Mutating a minibinder against a DUF1904 family protein

The binder covers a patchwork of helices and loops on a DUF1904 family protein from Odoribacteraceae, where charged side chains lie among nonpolar ones and exposed backbone.

Target sequence: MPFFKFHFVEASRMAGVSRRMADRLQETIGCPREHIVFELIHSSVVEDVTIKSGNDWPYVEVDYFERPPEVQHEVAKVIYECLMAAGYQNSDVYFRYLTPENYYENGACLK

Starting minibinder, 73 residues: DEARAAMWEVQYQARRRGIRLSDDELDELARIFRELWRERRRENGGSDDSRLVARDFAEIIQELIEIVLEMHR

Predicted complex (target, then binder):
């Protein structure tokens, strides 16, 4: 089970690579396909009193139950390669680990 | 440790199917994971491509889910 949040990615570009990315991520993570959902986060950047839309350097937040380093490397590689295919030469990806004691579904702790 | 991480995902997928795994069941599944993982690591060694390692990890998770479903038939 993962959460993928893409910052500064245009929706049409993401749609163009989404099937390939979902297929590769499902294979890498080992979850049902319906667990692979890509959320697009729209935000503005304030840089010196100027408000900008950031679409030159996407960053991706991955929240999931931790995997071995090799699996994590592959997840990061898949995301980078698919963003490259979508036209983004630069991107950042970082991971945050969920645990059963910190996860609630319908108000019930997973643990 | 890899088994602990796998158990968190197995626990999550089991809950989506209405199954709450006991501590004893999680301990048994972790033991099974370690046996399967050791075998796969032996076959693939430390020089394994990360894509192959990721596939093997993912496949063991699916094997454990099948075991969970059998345990709760």
């Amino acid at each position: 089970m993962p959460f993928f949040k893409f910052h500064f990615v245009e929706a049409s570009r993401m749609a163009g690579v989404s099937r390939r990315m979902a297929d590769r991520l499902q294979e890498t993570i080992g979850c049902p396909r319906e667990h692979i959902v890509f959320e697009l986060i729209h935000s503005s950047v304030v840089e010196d009193v100027t408000i900008k839309s950031g679409n030159d350097w996407p960053y991706v937040e991955v929240d999931y139950f931790e995997r071995p380093p090799e699996v994590q490397h592959e997840v990061a590689k898949v995301i980078y390669e698919c963003l490259m295919a979508a036209g983004y030469q630069n991107s950042d990806v970082y991971f945050r680990y969920l645990t059963p004691e910190n996860y609630y579904e319908n108000g019930a702790c997973l643990k | 440790d890899e088994a602990r991480a796998a158990m968190w995902e197995v626990q999550y997928q089991a809950r989506r199917r209405g199954i709450r795994l006991s501590d004893d069941e999680l301990d048994e599944l972790a033991r099974i994971f370690r046996e399967l993982w050791r075998e796969r690591r032996r076959e693939n060694g430390g020089s394994d491509d990360s894509r192959l390692v990721a596939r093997d990890f993912a496949e063991i998770i699916q094997e454990l889910i099948e075991i969970v479903l059998e345990m709760h038939r």

Every structure and every effect on binding described here is computed rather than measured. Each mutant is built on the running best, initially the starting design. Mutated residues belong to the binder, and the partners they touch belong to the target.

1. Glu2 in helix 1 rests on target Pro68, while Arg51 in helix 3 lies against Glu74 and hydrogen-bonds to it through its own backbone. Do E2D and R51A strengthen predicted binding? Prediction: No, it roughly matches the running best, which stays. Asp2 still touches Pro68, and Ala51 loses the packing but keeps the bond, suggesting that the arginine side chain is dispensable.

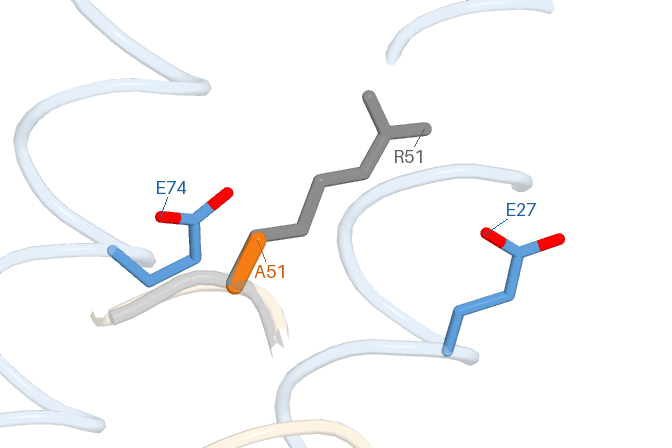
R51A near target Glu27 and Glu74, with the old side chain gray, the new one orange and target residues blue. These views use one predicted model apiece and draw its polar contacts as dashes; the text goes by what most predictions agree on, which may be fewer bonds.

2. In helix 3, Val53 contacts target Glu70, and Ala58 grazes the stretch from Glu27 to Gly30. What is the expected affinity change for V53T with A58Q? Prediction: A decrease. No reliable bound structure emerges, so contacts cannot explain it.

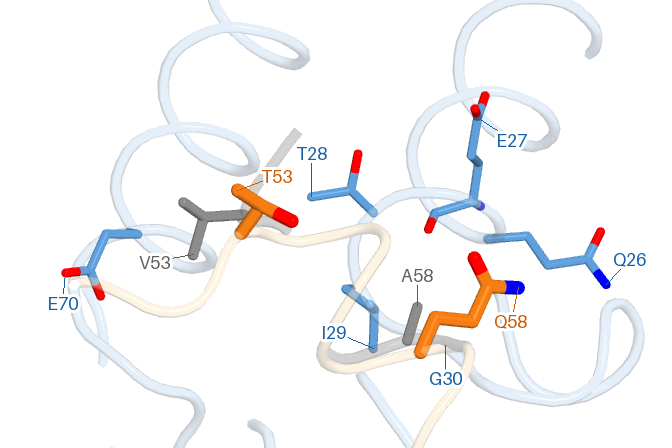
A58Q and V53T with target Gln26 to Gly30 and Glu70.

3. In helix 1, Gln11 touches target Pro100 and Leu110, Tyr12 nestles among Met1, His35, Phe65, Tyr103 and Leu110, and Arg15 hydrogen-bonds to the backbone of Cys109 and Leu110. Phe57 in helix 3 covers Arg67, Pro68 and Val71. Do Q11T, Y12W, R15K and F57Y enhance modelled affinity? Prediction: No, it is diminished. The binder's placement is uncertain, though tryptophan might crowd the tyrosine's site, and lysine might miss arginine's bonds.

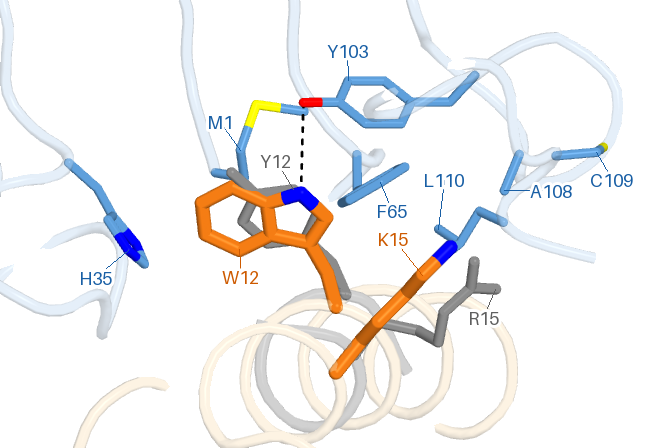
Y12W and R15K with target Met1, His35, Phe65, Tyr103, Cys109 and Leu110.

4. Arg15 also leans on target Leu110, while Ala58 makes only glancing contact. How do R15H and A58V affect predicted recognition of the target? Prediction: Recognition suffers. There is no dependable model of the complex, but histidine may be too short to reach the target backbone.

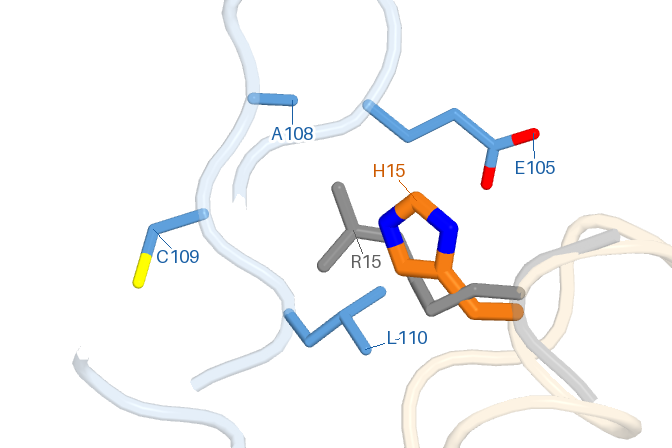
R15H with target Glu105, Ala108, Cys109 and Leu110.

5. Arg20, in a loop, hydrogen-bonds to the backbone of target Lys111, and Phe57 lies over Arg67, Pro68 and Val71. What happens to computed binding with R20H and F57I? Prediction: It decreases. The new contacts are uncertain; losing either arginine's reach or the flat phenyl ring could be responsible.

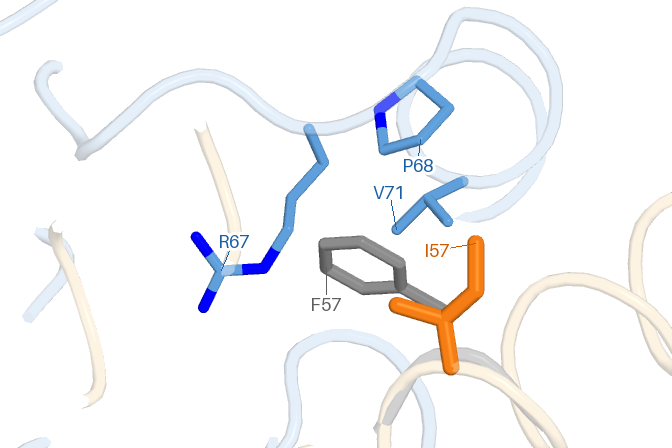
F57I with target Arg67, Pro68 and Val71.

6. Ala5 in helix 1 scarcely reaches target Glu66 and Arg67, and Arg51 meets Glu74. Do A5L and R51E bring stronger predicted binding? Prediction: Yes, much stronger, and this becomes the running best. Leu5 packs against Glu66, Arg67 and Pro68, while Glu51 keeps the backbone bond but puts like charge beside Glu74. Leucine's added packing is the likelier cause, although it is not tested alone.

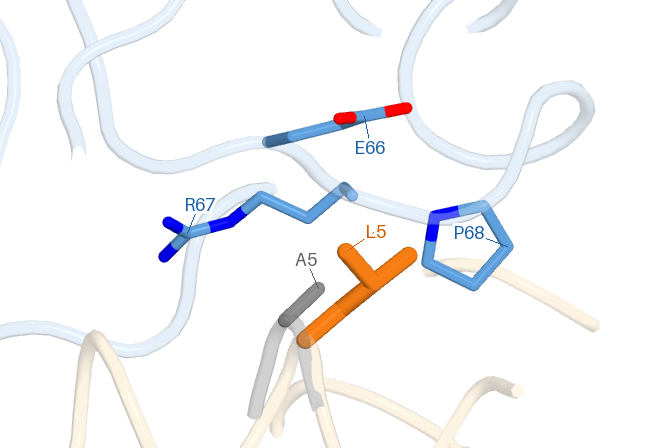
A5L with target Glu66, Arg67 and Pro68.

7. Trp8 in helix 1 covers target Phe65, Thr99 and Pro100, and Gln11 now only brushes Pro100, Leu110 and Lys111. Glu51 adjoins Glu74, and Phe57 covers Arg67, Pro68 and Val71. What affinity change is expected from W8D, Q11R, E51R and F57Y? Prediction: An increase, and all four carry forward. Asp8 still touches Phe65 and Pro100, Arg11 settles against the residues glutamine brushed, and Tyr57 keeps the ring's partners. Arg11's reach and relief of repulsion at position 51 may both help, but their shares cannot be separated.

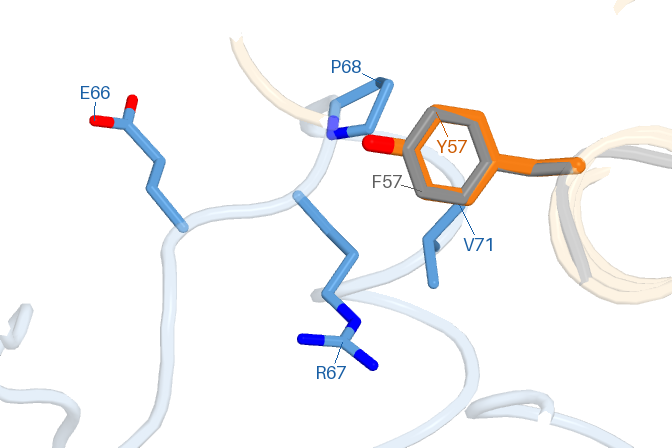
F57Y with target Glu66, Arg67, Pro68 and Val71.

8. Arg15 bonds to the target backbone, loop residue Asp48 sits near Glu70, Tyr57 covers the Pro68 patch, and Ala58 skims Glu27 to Gly30. Do R15F, D48N, Y57M and A58Y enhance predicted affinity? Prediction: No, it is greatly diminished. Phe15 touches Ala108 and Leu110 without hydrogen bonds, Asn48 grazes Glu70, Met57 keeps only Pro68, and Tyr58 meets Gly30. Binder Glu9 and Gln13 also lose their bonds to the target backbone, so lost polar anchoring probably contributes.

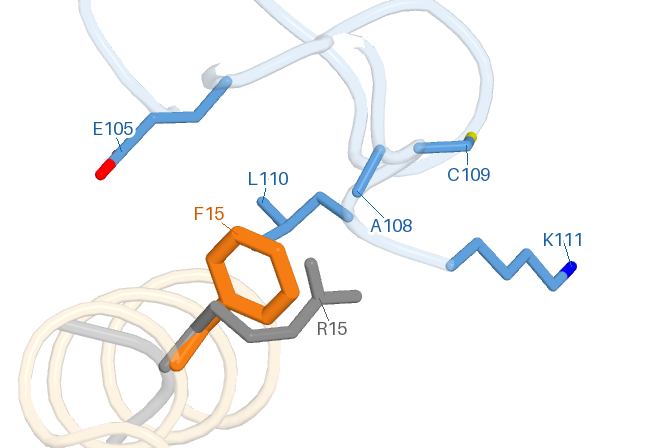
R15F with target Glu105 and Ala108 to Lys111.

9. Glu9 in helix 1 forms a salt bridge with target Arg67 and bonds to the Met1 backbone, while Ser50 in helix 3 hydrogen-bonds to Glu74. What do E9W and S50Y do to modelled recognition? Prediction: It suffers badly. Trp9 touches Met1, Cys31, Phe65 and Arg67, and Tyr50 touches Glu70 and His73, but those polar links vanish. Bulk seems a poor substitute for them.

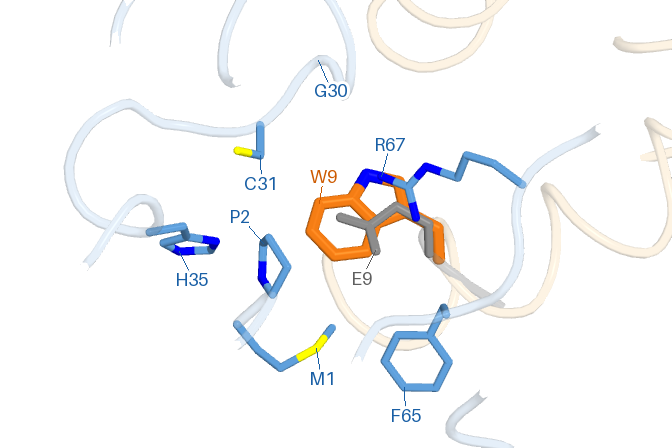
E9W with target Met1, Cys31, Phe65 and Arg67.

10. Ser50 touches target Glu70 as well as bonding to Glu74, and Ala58 skims Glu27 to Gly30. What happens to predicted binding with S50N and A58L? Prediction: It falls sharply. Leu58 reaches Glu27 and Gly30, but neither Asn50 nor binder Arg51 bonds to Glu74. The larger side chains may unseat helix 3.

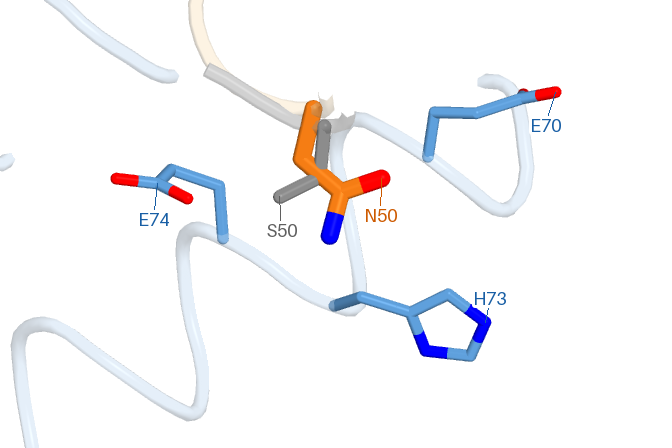
S50N with target Glu70, His73 and Glu74.

11. Glu9 links target Met1 and Arg67, and Ala54 in helix 3 sits against Val71 and Glu74. Do E9D and A54V strengthen computed binding? Prediction: No, it weakens greatly. Asp9 keeps the salt bridge but loses Met1. Val54 adds Thr28 and Glu70, yet binder Ser50 and Arg51 lose their bonds to Glu74. Aspartate may be too short, and valine too bulky.

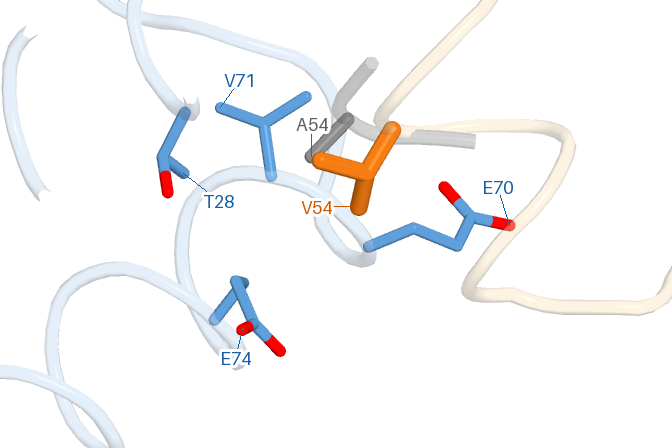
A54V with target Thr28, Glu70, Val71 and Glu74.

12. Glu2 touches target Pro68, Asp48 neighbours Glu70, and Ala58 and Ile61 in helix 3 both brush Ile29 and Gly30. What is the expected affinity change for E2K, D48G, A58E and I61M? Prediction: A decrease. Lys2 gains a salt bridge to Glu70, Gly48 has no steady partner, and Met61 grazes Gly30. Glu58 presses on Glu27, Ile29 and Gly30, perhaps displacing binder Ala54, which loses contact with Glu74.

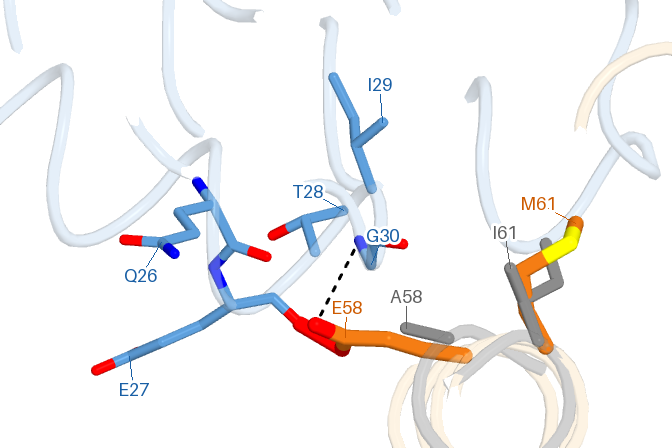
A58E and I61M with target Gln26 to Gly30.

13. Asp48 holds a negative charge near target Glu70, while Ile60 in helix 3 has no lasting target contact. Do D48T and I60T enhance predicted affinity? Prediction: Yes, and this mutant becomes the running best. Thr48 just brushes Glu70, and Thr60 remains off the interface. Reduced repulsion is plausible, although Thr60 may contribute. Mutants 8 and 12 also remove this charge, but their other mutations may outweigh any benefit.

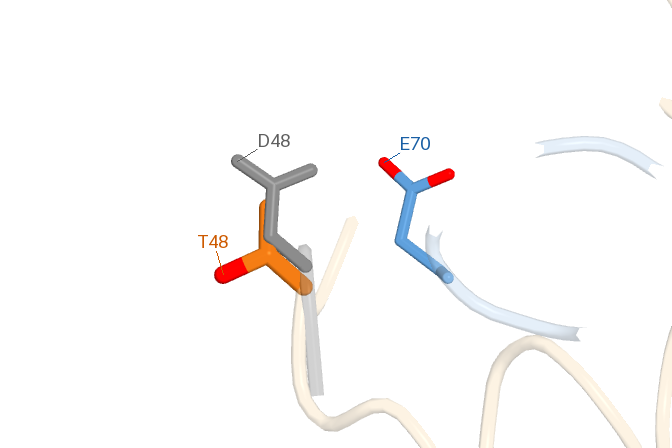
D48T with target Glu70.

14. Glu2 rests on target Pro68, and Leu52 in helix 3 has no steady partner. How do E2P and L52V affect modelled recognition? Prediction: It looks essentially the same, so neither is kept. Pro2 still touches Pro68, a contact that seems undemanding about side chain.

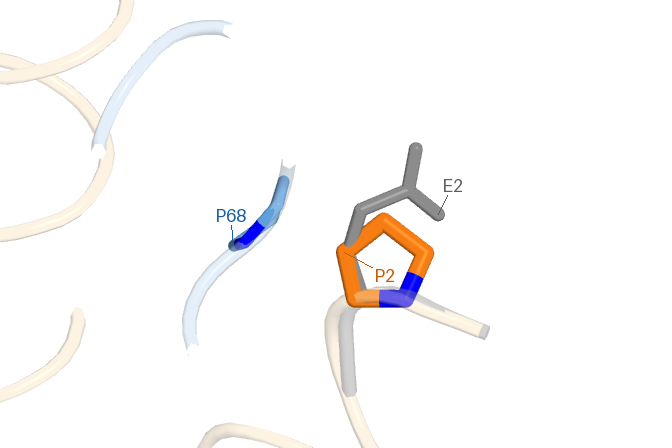
E2P with target Pro68.

15. Glu9 holds target Met1 and Arg67, and Ala54 fits against Thr28, Val71 and Glu74. What happens to computed binding with E9Q and A54I? Prediction: It drops steeply. Gln9 hydrogen-bonds to Arg67 but loses the salt bridge and Met1. Ile54 adds Glu70, while binder Ser50 loses its bond to Glu74. Lost charge and crowding could each matter.

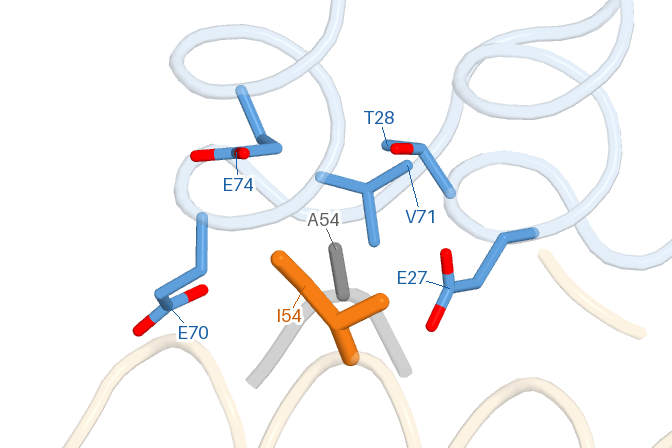
A54I with target Thr28, Glu70, Val71 and Glu74.

16. Glu2 contacts target Pro68, and Arg51 lies against Glu74. Do E2P and R51E bring stronger predicted binding than the running best? Prediction: No, it weakens. Both contacts persist, but Glu51 brings like charge near Glu74. Since mutant 14 tolerates E2P, repulsion is the likelier cause, suggesting that mutant 6 improves despite R51E.

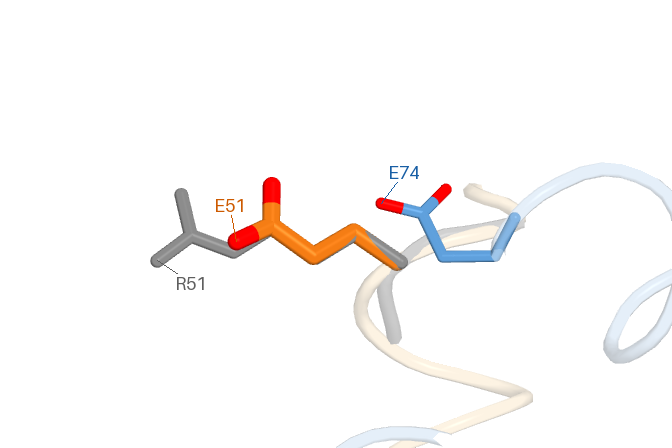
R51E with target Glu74.

The best design overall is mutant 13, which carries A5L, W8D, Q11R, D48T, F57Y and I60T. It is predicted to bind far better than the starting design, with a confidently modelled interface.

Final sequence: DEARLAMDEVRYQARRRGIRLSDDELDELARIFRELWRERRRENGGSTDSRLVARDYAETIQELIEIVLEMHR

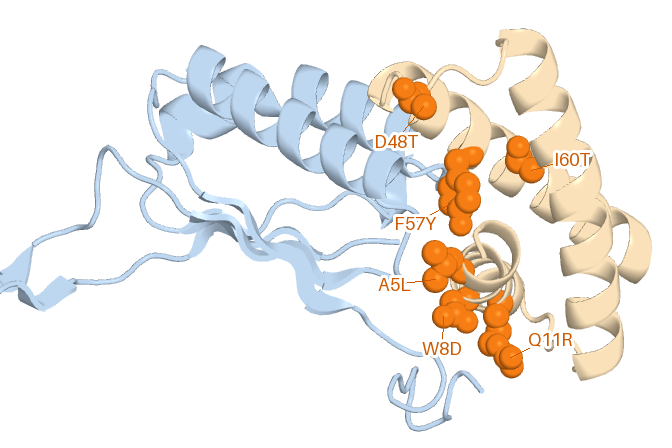
The final complex, with the target pale blue, the binder pale orange and side chains that differ from the start as orange spheres.

In binder helix 1, the predictions favor leucine at 5 against target Glu66 to Pro68, glutamate at 9 to reach both Met1 and Arg67, and tyrosine at 12 among the aromatic residues. They also favor arginines at binder positions 11, 15 and 20 along target Cys109 to Lys111. In helix 3, they favor serine at 50 and the backbone of 51 bonded to target Glu74, alanines at 54 and 58, and an aromatic ring at 57 over target Pro68 and Val71.

They disfavor acidic residues at binder positions 48 and 51, bulk at 50, 54 and 58, and trading hydrogen bonds for extra packing. Because every mutant combines mutations, each of these preferences remains an inference.